# Supplementary Note: Mutations in a 65-residue minibinder against a nucleotidyltransferase family protein

## The surface and the starting design

The binder covers a surface made of one exposed strand of the target, the loops at its ends, and parts of the neighbouring helices. One binder strand runs along the target strand, and a long binder helix lies over the adjoining helical surface. The target is a nucleotidyltransferase family protein from Candidatus Saccharibacteria, and the sequence shown may be a single domain of it.

Every structure and every effect on binding described here was computed, not measured in a laboratory. Whether any of these designs really binds is unknown.

Target sequence: MENREVLEVLKDFGRVYIVGSFAVYKALCIDSVQNNDIDIVVETNIAVSKIRKRLEDLGGTFVENNNHKGFRINYHGQLFDIWRIKDTDAIFEQGFERKYRNITDLISSFGFNLYQVCICVEDGMILATPEFHKYSRTQQLELINHNLSNPEYMIDKALKINKNVVAKK

Starting binder sequence: MLKLIDETENVKVFLDEENGLILFRGKSPPKYQVFIPKEEYEEQRELMLKYAKEYTERVKEKKKQ

Computed backbone of the complex, before any changes:
Amino acid sequence: MENREVLEVLKDFGRVYIVGSFAVYKALCIDSVQNNDIDIVVETNIAVSKIRKRLEDLGGTFVENNNHKGFRINYHGQLFDIWRIKDTDAIFEQGFERKYRNITDLISSFGFNLYQVCICVEDGMILATPEFHKYSRTQQLELINHNLSNPEYMIDKALKINKNVVAKK
Amino acid sequence: MLKLIDETENVKVFLDEENGLILFRGKSPPKYQVFIPKEEYEEQRELMLKYAKEYTERVKEKKKQ
């Protein structure tokens, strides 16, 4: 219930998408094995500081800045990791064109196939690449984009998620 | 703006000219779509329609459990 309060506030700034492990588990209809951060991206030109202030006014507690010029915030015991799509360095590092920074470019830029999915908060729509669909069919983890910013961490995280997906299949 | 270009029993197919994409949107909840570059449409159409149908069926089976 508290998660929806954060999402409703963020909609005031633009299009809102959930990415990362939360989106993966939801898209696969699998309950998470442990409580995870909810990774949220916002399609907006509004300053991150204004977004953060709005969530602090709602009752969120700032935790730290994140690697995408966004922030991590705690709201009633749930951690949210929030940034703007246009600030995502991975899009640039994968060689996508820089003129438009949209959700399809973002999820296509993710390294592992299992991550190439998001949830549109406005209508609950799941949006995925063909590589995510191949993962969903086969549970075979594949690295699609090889330029990972933190490869040991990202590989370990993807393997743990894949293990959970296979176990709950 | 999305333009409907095809439709099957389970899937609507849209052209997004602005972004150069084809979107395959499932009709049943939870709604989902997969996208490909429009240049790949003729080659990939049958596979994407199959993926969309299979996804819908897997979700329905999981929700029955």

In the starting model, the binder's Gln33 and Phe35 made backbone hydrogen bonds with the target's Ile126 and Ala128. Phe35 also filled a pocket lined by the target's Thr104, Ile107, Leu127, Ala128 and Thr129. On the binder's helix, Tyr51 lay against the target's His133, Lys134 and Arg137, Glu54 formed a salt bridge with Arg137, and the side chain of Tyr55 hydrogen-bonded to the backbone of Ala27. Each step below was compared with the current lead, which at first was this starting design.

## Step 1: valine in place of Phe35 and tyrosine in place of Ile36

This pair of mutations was predicted to destabilize the complex strongly, and the starting design remained the current lead. Phe35 had filled the pocket around the target's Thr104, Ile107 and Leu127, while Ile36 had rested on the target's Pro130. The variant could not be placed reliably, so its new contacts are unknown. Valine is smaller than phenylalanine and may have underfilled the pocket, but the two mutations were not separated.

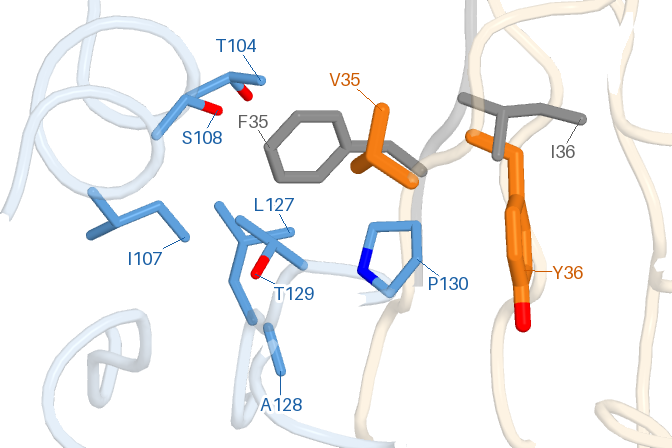
Valine in place of Phe35 and tyrosine in place of Ile36, with the old side chains gray, the new ones orange, and the target's residues, including Thr104, Leu127 and Pro130, blue. Each close-up shows one of several predicted models, with close polar atoms joined by dashes; the text goes by what most predictions agree on, which may be fewer bonds.

## Step 2: tyrosine in place of Phe35

Alone, this mutation made a poorer predicted binder, and it was not carried forward. Tyr35 kept every pocket contact of Phe35 and its backbone hydrogen bond with the target's Ala128. Its side chain also hydrogen-bonded to Ser108 and to the backbone of Thr104 on the target. Elsewhere, the binder's Tyr51 gained a hydrogen bond to Arg137. The contacts therefore do not explain the loss; one possibility is a cost of placing a polar hydroxyl in a largely nonpolar pocket.

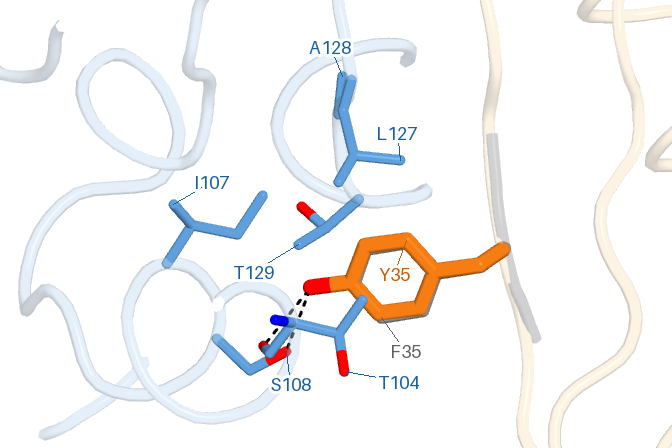
Tyrosine in place of Phe35, near the target's Thr104, Ile107, Ser108 and Leu127.

## Step 3: methionine in place of Leu21 and isoleucine in place of Tyr55

The modelled interaction became much weaker with these two mutations, and the current lead stayed as it was. Leu21 had packed against the target's Thr104, and the side chain of Tyr55 had hydrogen-bonded to the backbone of Ala27. No reliable placement was obtained for the variant. Isoleucine cannot form a side-chain hydrogen bond, which may have contributed, although the share of each mutation is unknown.

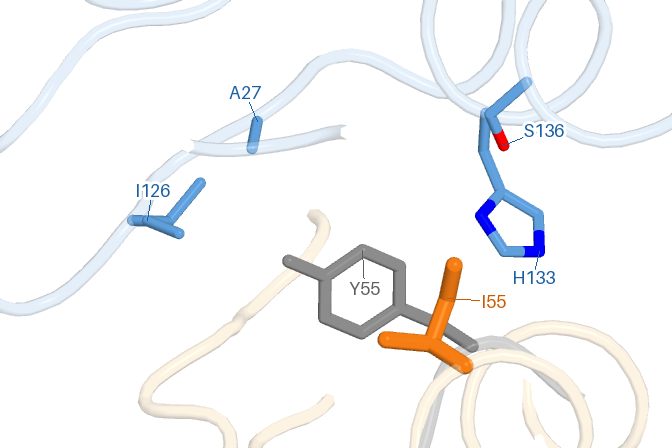
Isoleucine in place of Tyr55, near the target's Ala27, Ile126, His133 and Ser136.

## Step 4: arginine in place of Tyr32 and leucine in place of Tyr55

Together these mutations were predicted to bind far worse than the current lead, and neither was kept. Tyr32 had packed on the target's Ile126, and Tyr55 had again supplied the hydrogen bond to the backbone of Ala27. The model gave no dependable position for the replacements. Leucine, like isoleucine, lacks a hydrogen-bonding side chain; that loss may have mattered, but the arginine could equally have been responsible.

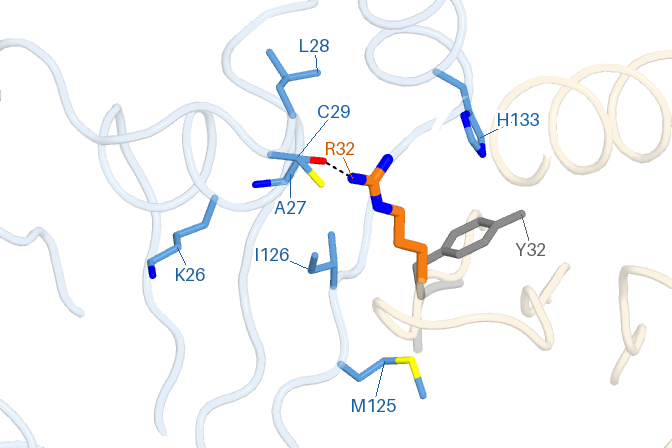
Arginine in place of Tyr32, near the target's Ala27, Met125, Ile126 and His133.

## Step 5: lysine in place of Tyr51

This single mutation was predicted to destabilize the complex strongly, leaving the starting design in the lead. Tyr51 had lain across the target's His133, Lys134 and Arg137. Lysine could not be placed with confidence. A likely reason for the loss is charge: lysine brings a positive group towards two positively charged target residues and gives up the aromatic ring.

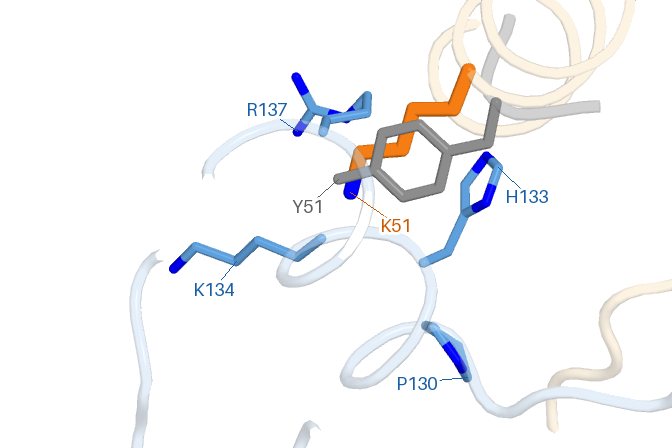
Lysine in place of Tyr51, near the target's Pro130, His133, Lys134 and Arg137.

## Step 6: glutamate in place of Gln33

This mutation was predicted to stabilize the complex strongly, and the variant became the current lead. Glu33 kept the backbone hydrogen bonds with the target's Ile126 and Ala128 and the packing on Met125, but lost the contact with Leu127. Nearby, the binder's Lys31 side chain gained a hydrogen bond to the backbone of Asp123, Tyr51 reached Pro130, and Tyr55 packed on Ala27. These added contacts may account for part of the gain; Glu33 itself formed no new one.

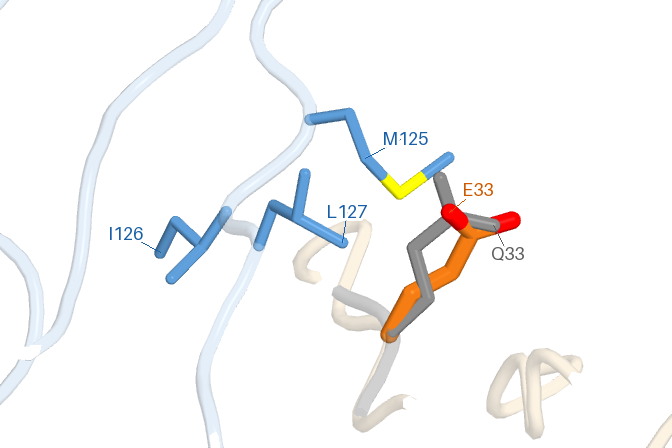
Glutamate in place of Gln33, near the target's Met125, Ile126 and Leu127.

## Step 7: asparagine in place of Tyr32

Against the new lead, this mutation made a much poorer predicted binder, so Tyr32 was retained. In that lead, Tyr32 packed on the target's Ile126, Ala128 and His133 and hydrogen-bonded to His133. Asparagine had no reliable modelled position. It is smaller and not aromatic, so the loss of packing is a plausible cause in this version of the binder.

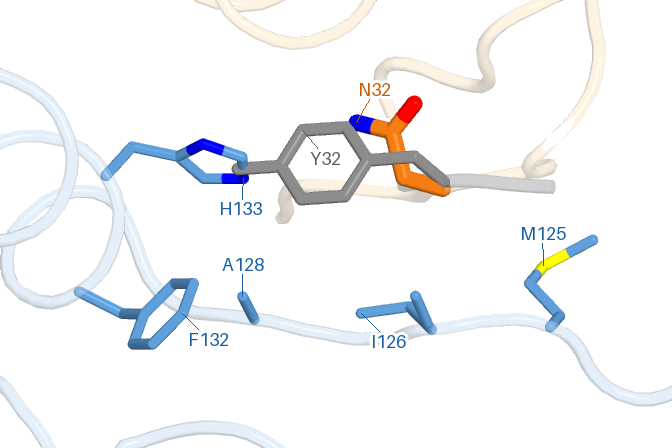
Asparagine in place of Tyr32, near the target's Met125, Ile126, Ala128 and His133.

## Step 8: aspartate in place of Glu18 and asparagine in place of Tyr32

The pair was predicted to bind far worse than the current lead, which did not change. Glu18 had only grazed the target's Tyr100, whereas Tyr32 had its packing and hydrogen bond at His133. Once more, the variant's contacts could not be resolved. Because asparagine alone had produced a similarly large predicted loss, the result says little about aspartate at position 18.

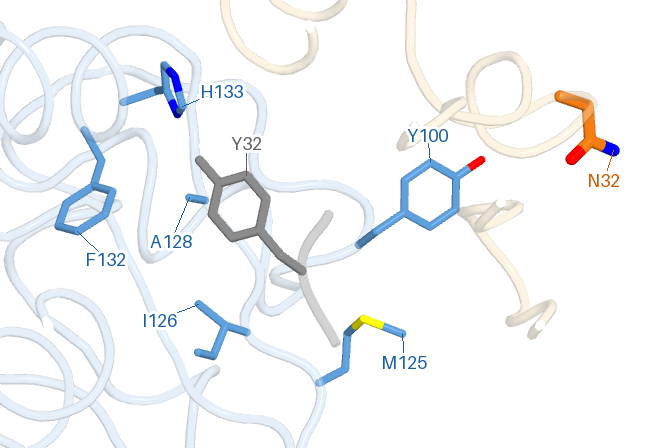
Asparagine in place of Tyr32, laid onto the earlier design's pose near the target's Tyr100, Ile126 and His133.

## Step 9: tyrosine in place of Phe35

Retried with Glu33 present, this mutation weakened the modelled interaction greatly, and Phe35 stayed. Tyr35 again preserved the pocket packing and the backbone hydrogen bond with Ala128, and again added hydrogen bonds to Ser108 and the backbone of Thr104. The binder's Arg58 also moved out of close range of the like-charged Arg137. None of these changes explains so large a loss.

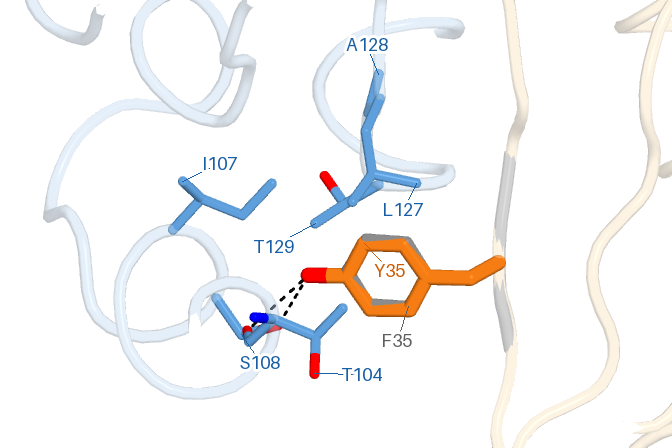
Tyrosine in place of Phe35, near the target's Thr104, Ser108, Leu127 and Ala128.

## Step 10: arginine in place of Lys63

This mutation left the predicted binding about unchanged, and it was not carried forward. Lys63 had no steady contact with the target, and Arg63 merely brushed Cys29. Both side chains are positively charged, so a small effect at this peripheral position is unsurprising.

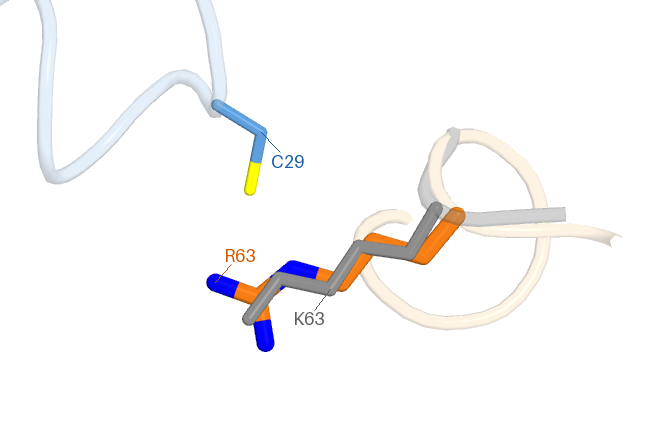
Arginine in place of Lys63, near the target's Cys29.

## Step 11: methionine in place of Arg58 and arginine in place of Lys63

This combination was a better predicted binder, and both mutations entered the current lead. Arg58 had hydrogen-bonded to the target's Ser136 and packed on Arg137, but it also placed like charges close together. Met58 gave up those contacts and only skimmed Ala27, while Arg63 had no steady contact. Removing the charge clash may have outweighed the lost hydrogen bond. Since arginine at position 63 alone had changed little, the gain points towards Met58, though the two may act together.

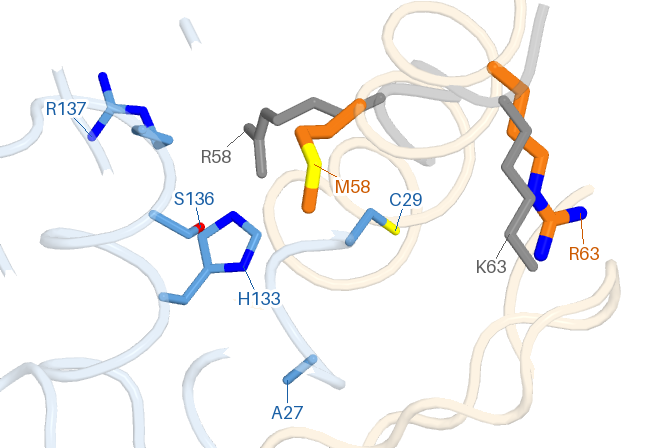
Methionine in place of Arg58 and arginine in place of Lys63, near the target's Ala27, Cys29, Ser136 and Arg137.

## Step 12: methionine in place of Glu54

Here the complex was predicted to be strongly destabilized, and Glu54 was kept. Glu54 had formed a salt bridge with the target's Arg137 and a hydrogen bond to His133. Met54 still packed on Arg137 but, being uncharged, could not replace the salt bridge, which is the likeliest reason for the loss. The binder's Val34 and Tyr55 gained packing on His133, while Lys31 lost its hydrogen bond to Asp123 and Tyr32 its hydrogen bond to His133.

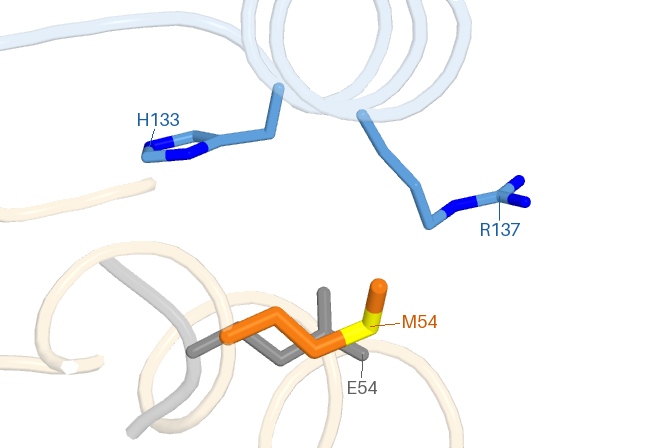
Methionine in place of Glu54, near the target's His133 and Arg137.

## Step 13: tyrosine in place of Phe35

Tested against the lead carrying Met58 and Arg63, this mutation gave about the same predicted binding and was not adopted. Tyr35 kept the pocket contacts and formed the same extra hydrogen bonds to Ser108 and the backbone of Thr104. The effect of the hydroxyl thus appeared to depend on the rest of the binder, in a way the contacts do not reveal.

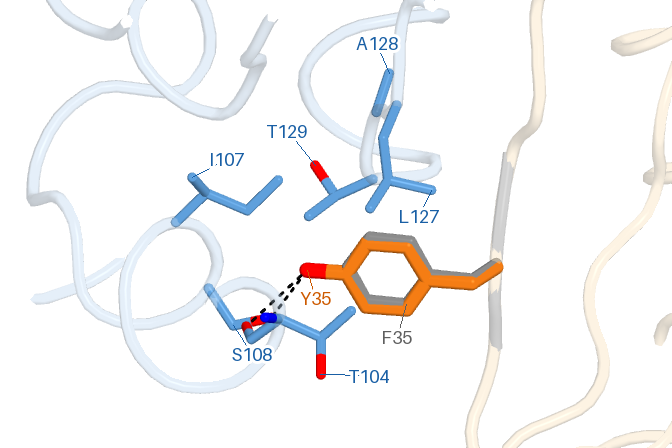
Tyrosine in place of Phe35, near the target's Thr104, Ile107, Ser108 and Thr129.

## Step 14: methionine in place of Val59 and aspartate in place of Lys62

These mutations were predicted to bind much worse together, and the current lead was unchanged. Val59 and Lys62 had both packed on the target's Cys29. Met59 maintained that contact, but Asp62 only touched the edges of Leu28 and Cys29, and the binder's Val34 lost its packing on Thr129. Aspartate's shorter side chain may have cost contact, although the pair does not show which mutation did the harm.

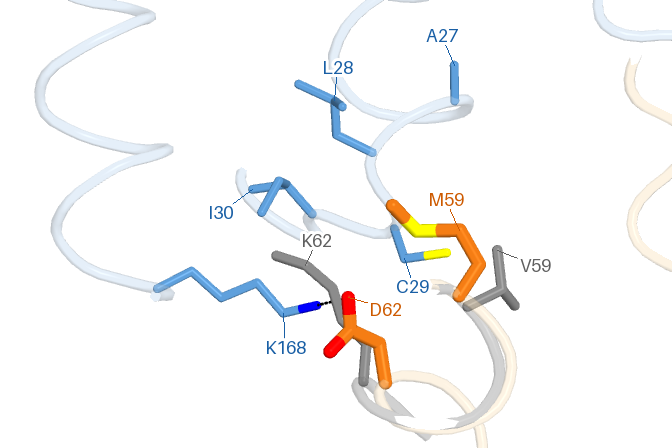
Methionine in place of Val59 and aspartate in place of Lys62, near the target's Leu28, Cys29 and Lys168.

## Step 15: alanine in place of Phe35

Cutting this side chain back was predicted to destabilize the complex strongly, so Phe35 remained. Ala35 only grazed the target's Thr104, Ala128 and Pro130, and the backbone hydrogen bond with Ala128 disappeared. Glu33, Val34 and Tyr55 gained some packing elsewhere, but the pocket was left largely empty. Alanine is probably too small to fill it.

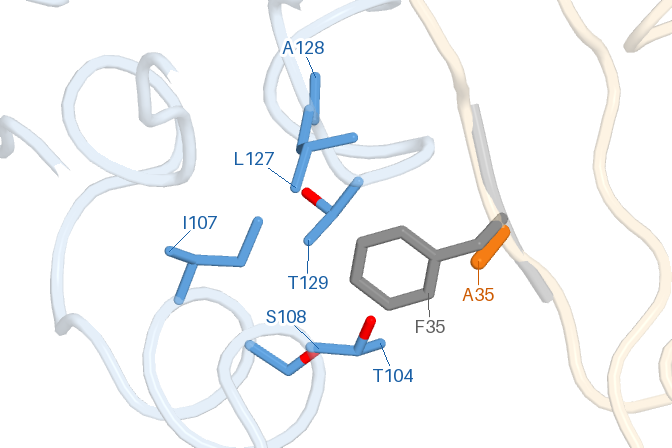
Alanine in place of Phe35, near the target's Thr104, Ile107, Leu127 and Ala128.

## Step 16: asparagine in place of Tyr32 and isoleucine in place of Leu49

This pair was predicted to stabilize the complex, and both mutations joined the current lead. Asn32 gave up the packing and hydrogen bond at the target's His133, keeping only light contact with Met125 and Ile126. Position 49 had no steady target contact before or after. The binder's Val34 and Tyr55 packed on His133 instead, perhaps using space that Tyr32 had vacated, while Glu54 lost its hydrogen bond there. Asparagine had fared badly in earlier versions of the binder, so the gain may depend on Ile49, on the altered helix, or on both.

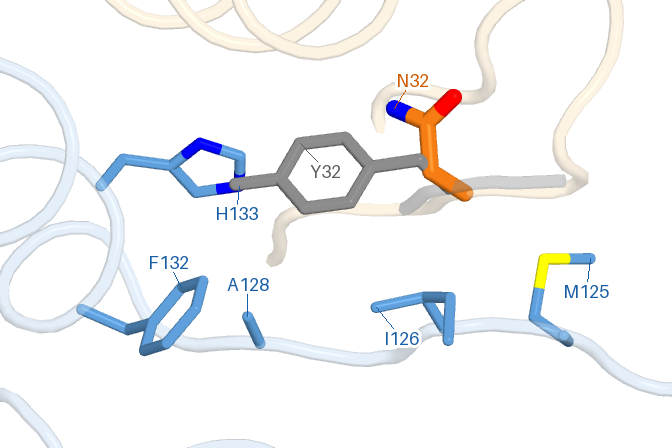
Asparagine in place of Tyr32, near the target's Met125, Ile126, Ala128 and His133.

## Step 17: isoleucine in place of Met48 and methionine in place of Gln65

The double variant was a poorer predicted binder, and neither mutation was carried forward. Ile48 still packed on the target's Pro130, as Met48 had, and position 65 made no steady contact in either form. Elsewhere, the binder's Arg25 lost its packing on Met125 and Tyr55 its packing on Ile126. Those losses may have contributed, but they cannot be assigned to one mutation.

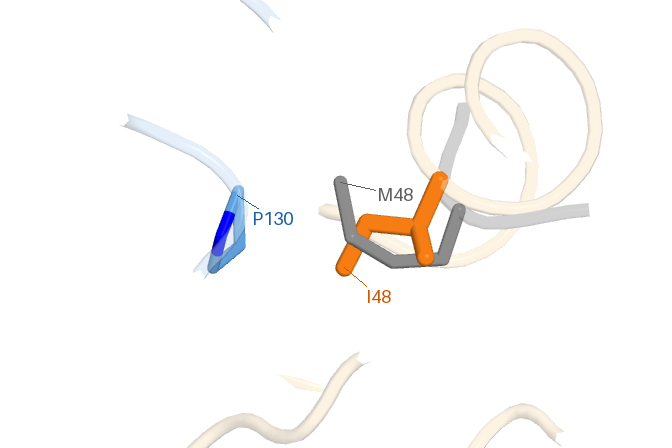
Isoleucine in place of Met48, near the target's Pro130.

## The resulting design

The best predicted binder was the lead from Step 16. It carried Asn32, Glu33, Ile49, Met58 and Arg63, and was predicted to bind far better than the starting design.

Final binder sequence: MLKLIDETENVKVFLDEENGLILFRGKSPPKNEVFIPKEEYEEQRELMIKYAKEYTEMVKEKRKQ

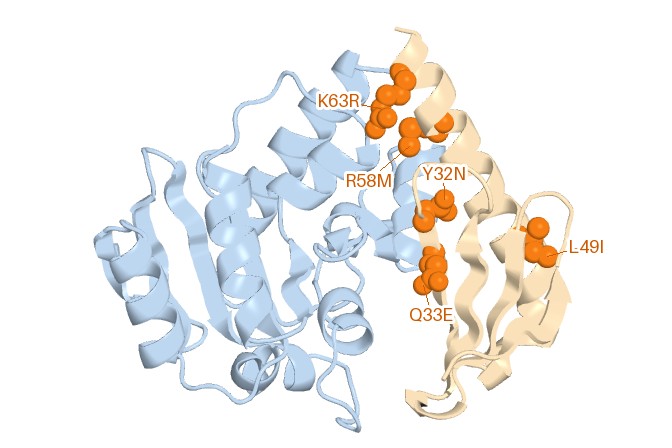
The whole final complex, with the target pale blue, the binder pale orange, and the side chains that differ from the start shown as orange spheres.

## What this target wants from a binder

The predictions favor a binder strand that pairs with the target's Ile126 and Ala128 and places a large aromatic side chain at position 35. Phenylalanine suited the pocket around Thr104, Ile107 and Leu127 best overall. Alanine was predicted to be much worse, and valine failed alongside a second mutation. Tyrosine ranged from neutral to strongly unfavorable, depending on the rest of the binder. Glutamate was favored over glutamine at position 33, although its own contacts do not fully show why.

On the helix, an aromatic residue at position 51 suited the surface around His133 and Arg137, where lysine was predicted to be very unfavorable. Glutamate at position 54 answered the positive charge of Arg137. Tyrosine at position 55 joined the backbone of Ala27 to packing on His133; isoleucine and leucine there appeared only in failed pairs, so the case for tyrosine is suggestive. Near Arg137, methionine at position 58 looked preferable to arginine, with slight doubt because position 63 changed too.

Position 32 calls for caution: asparagine was unfavorable in one version of the binder and part of a favorable pair in a later one. At the edge of the interface, the predictions favor keeping Val59 and Lys62 near Cys29, and Met48 on Pro130, though each was tested only in a pair. Above all, they advise against emptying the Phe35 pocket, adding positive charge beside Lys134 and Arg137, or removing the negative charge that pairs with Arg137.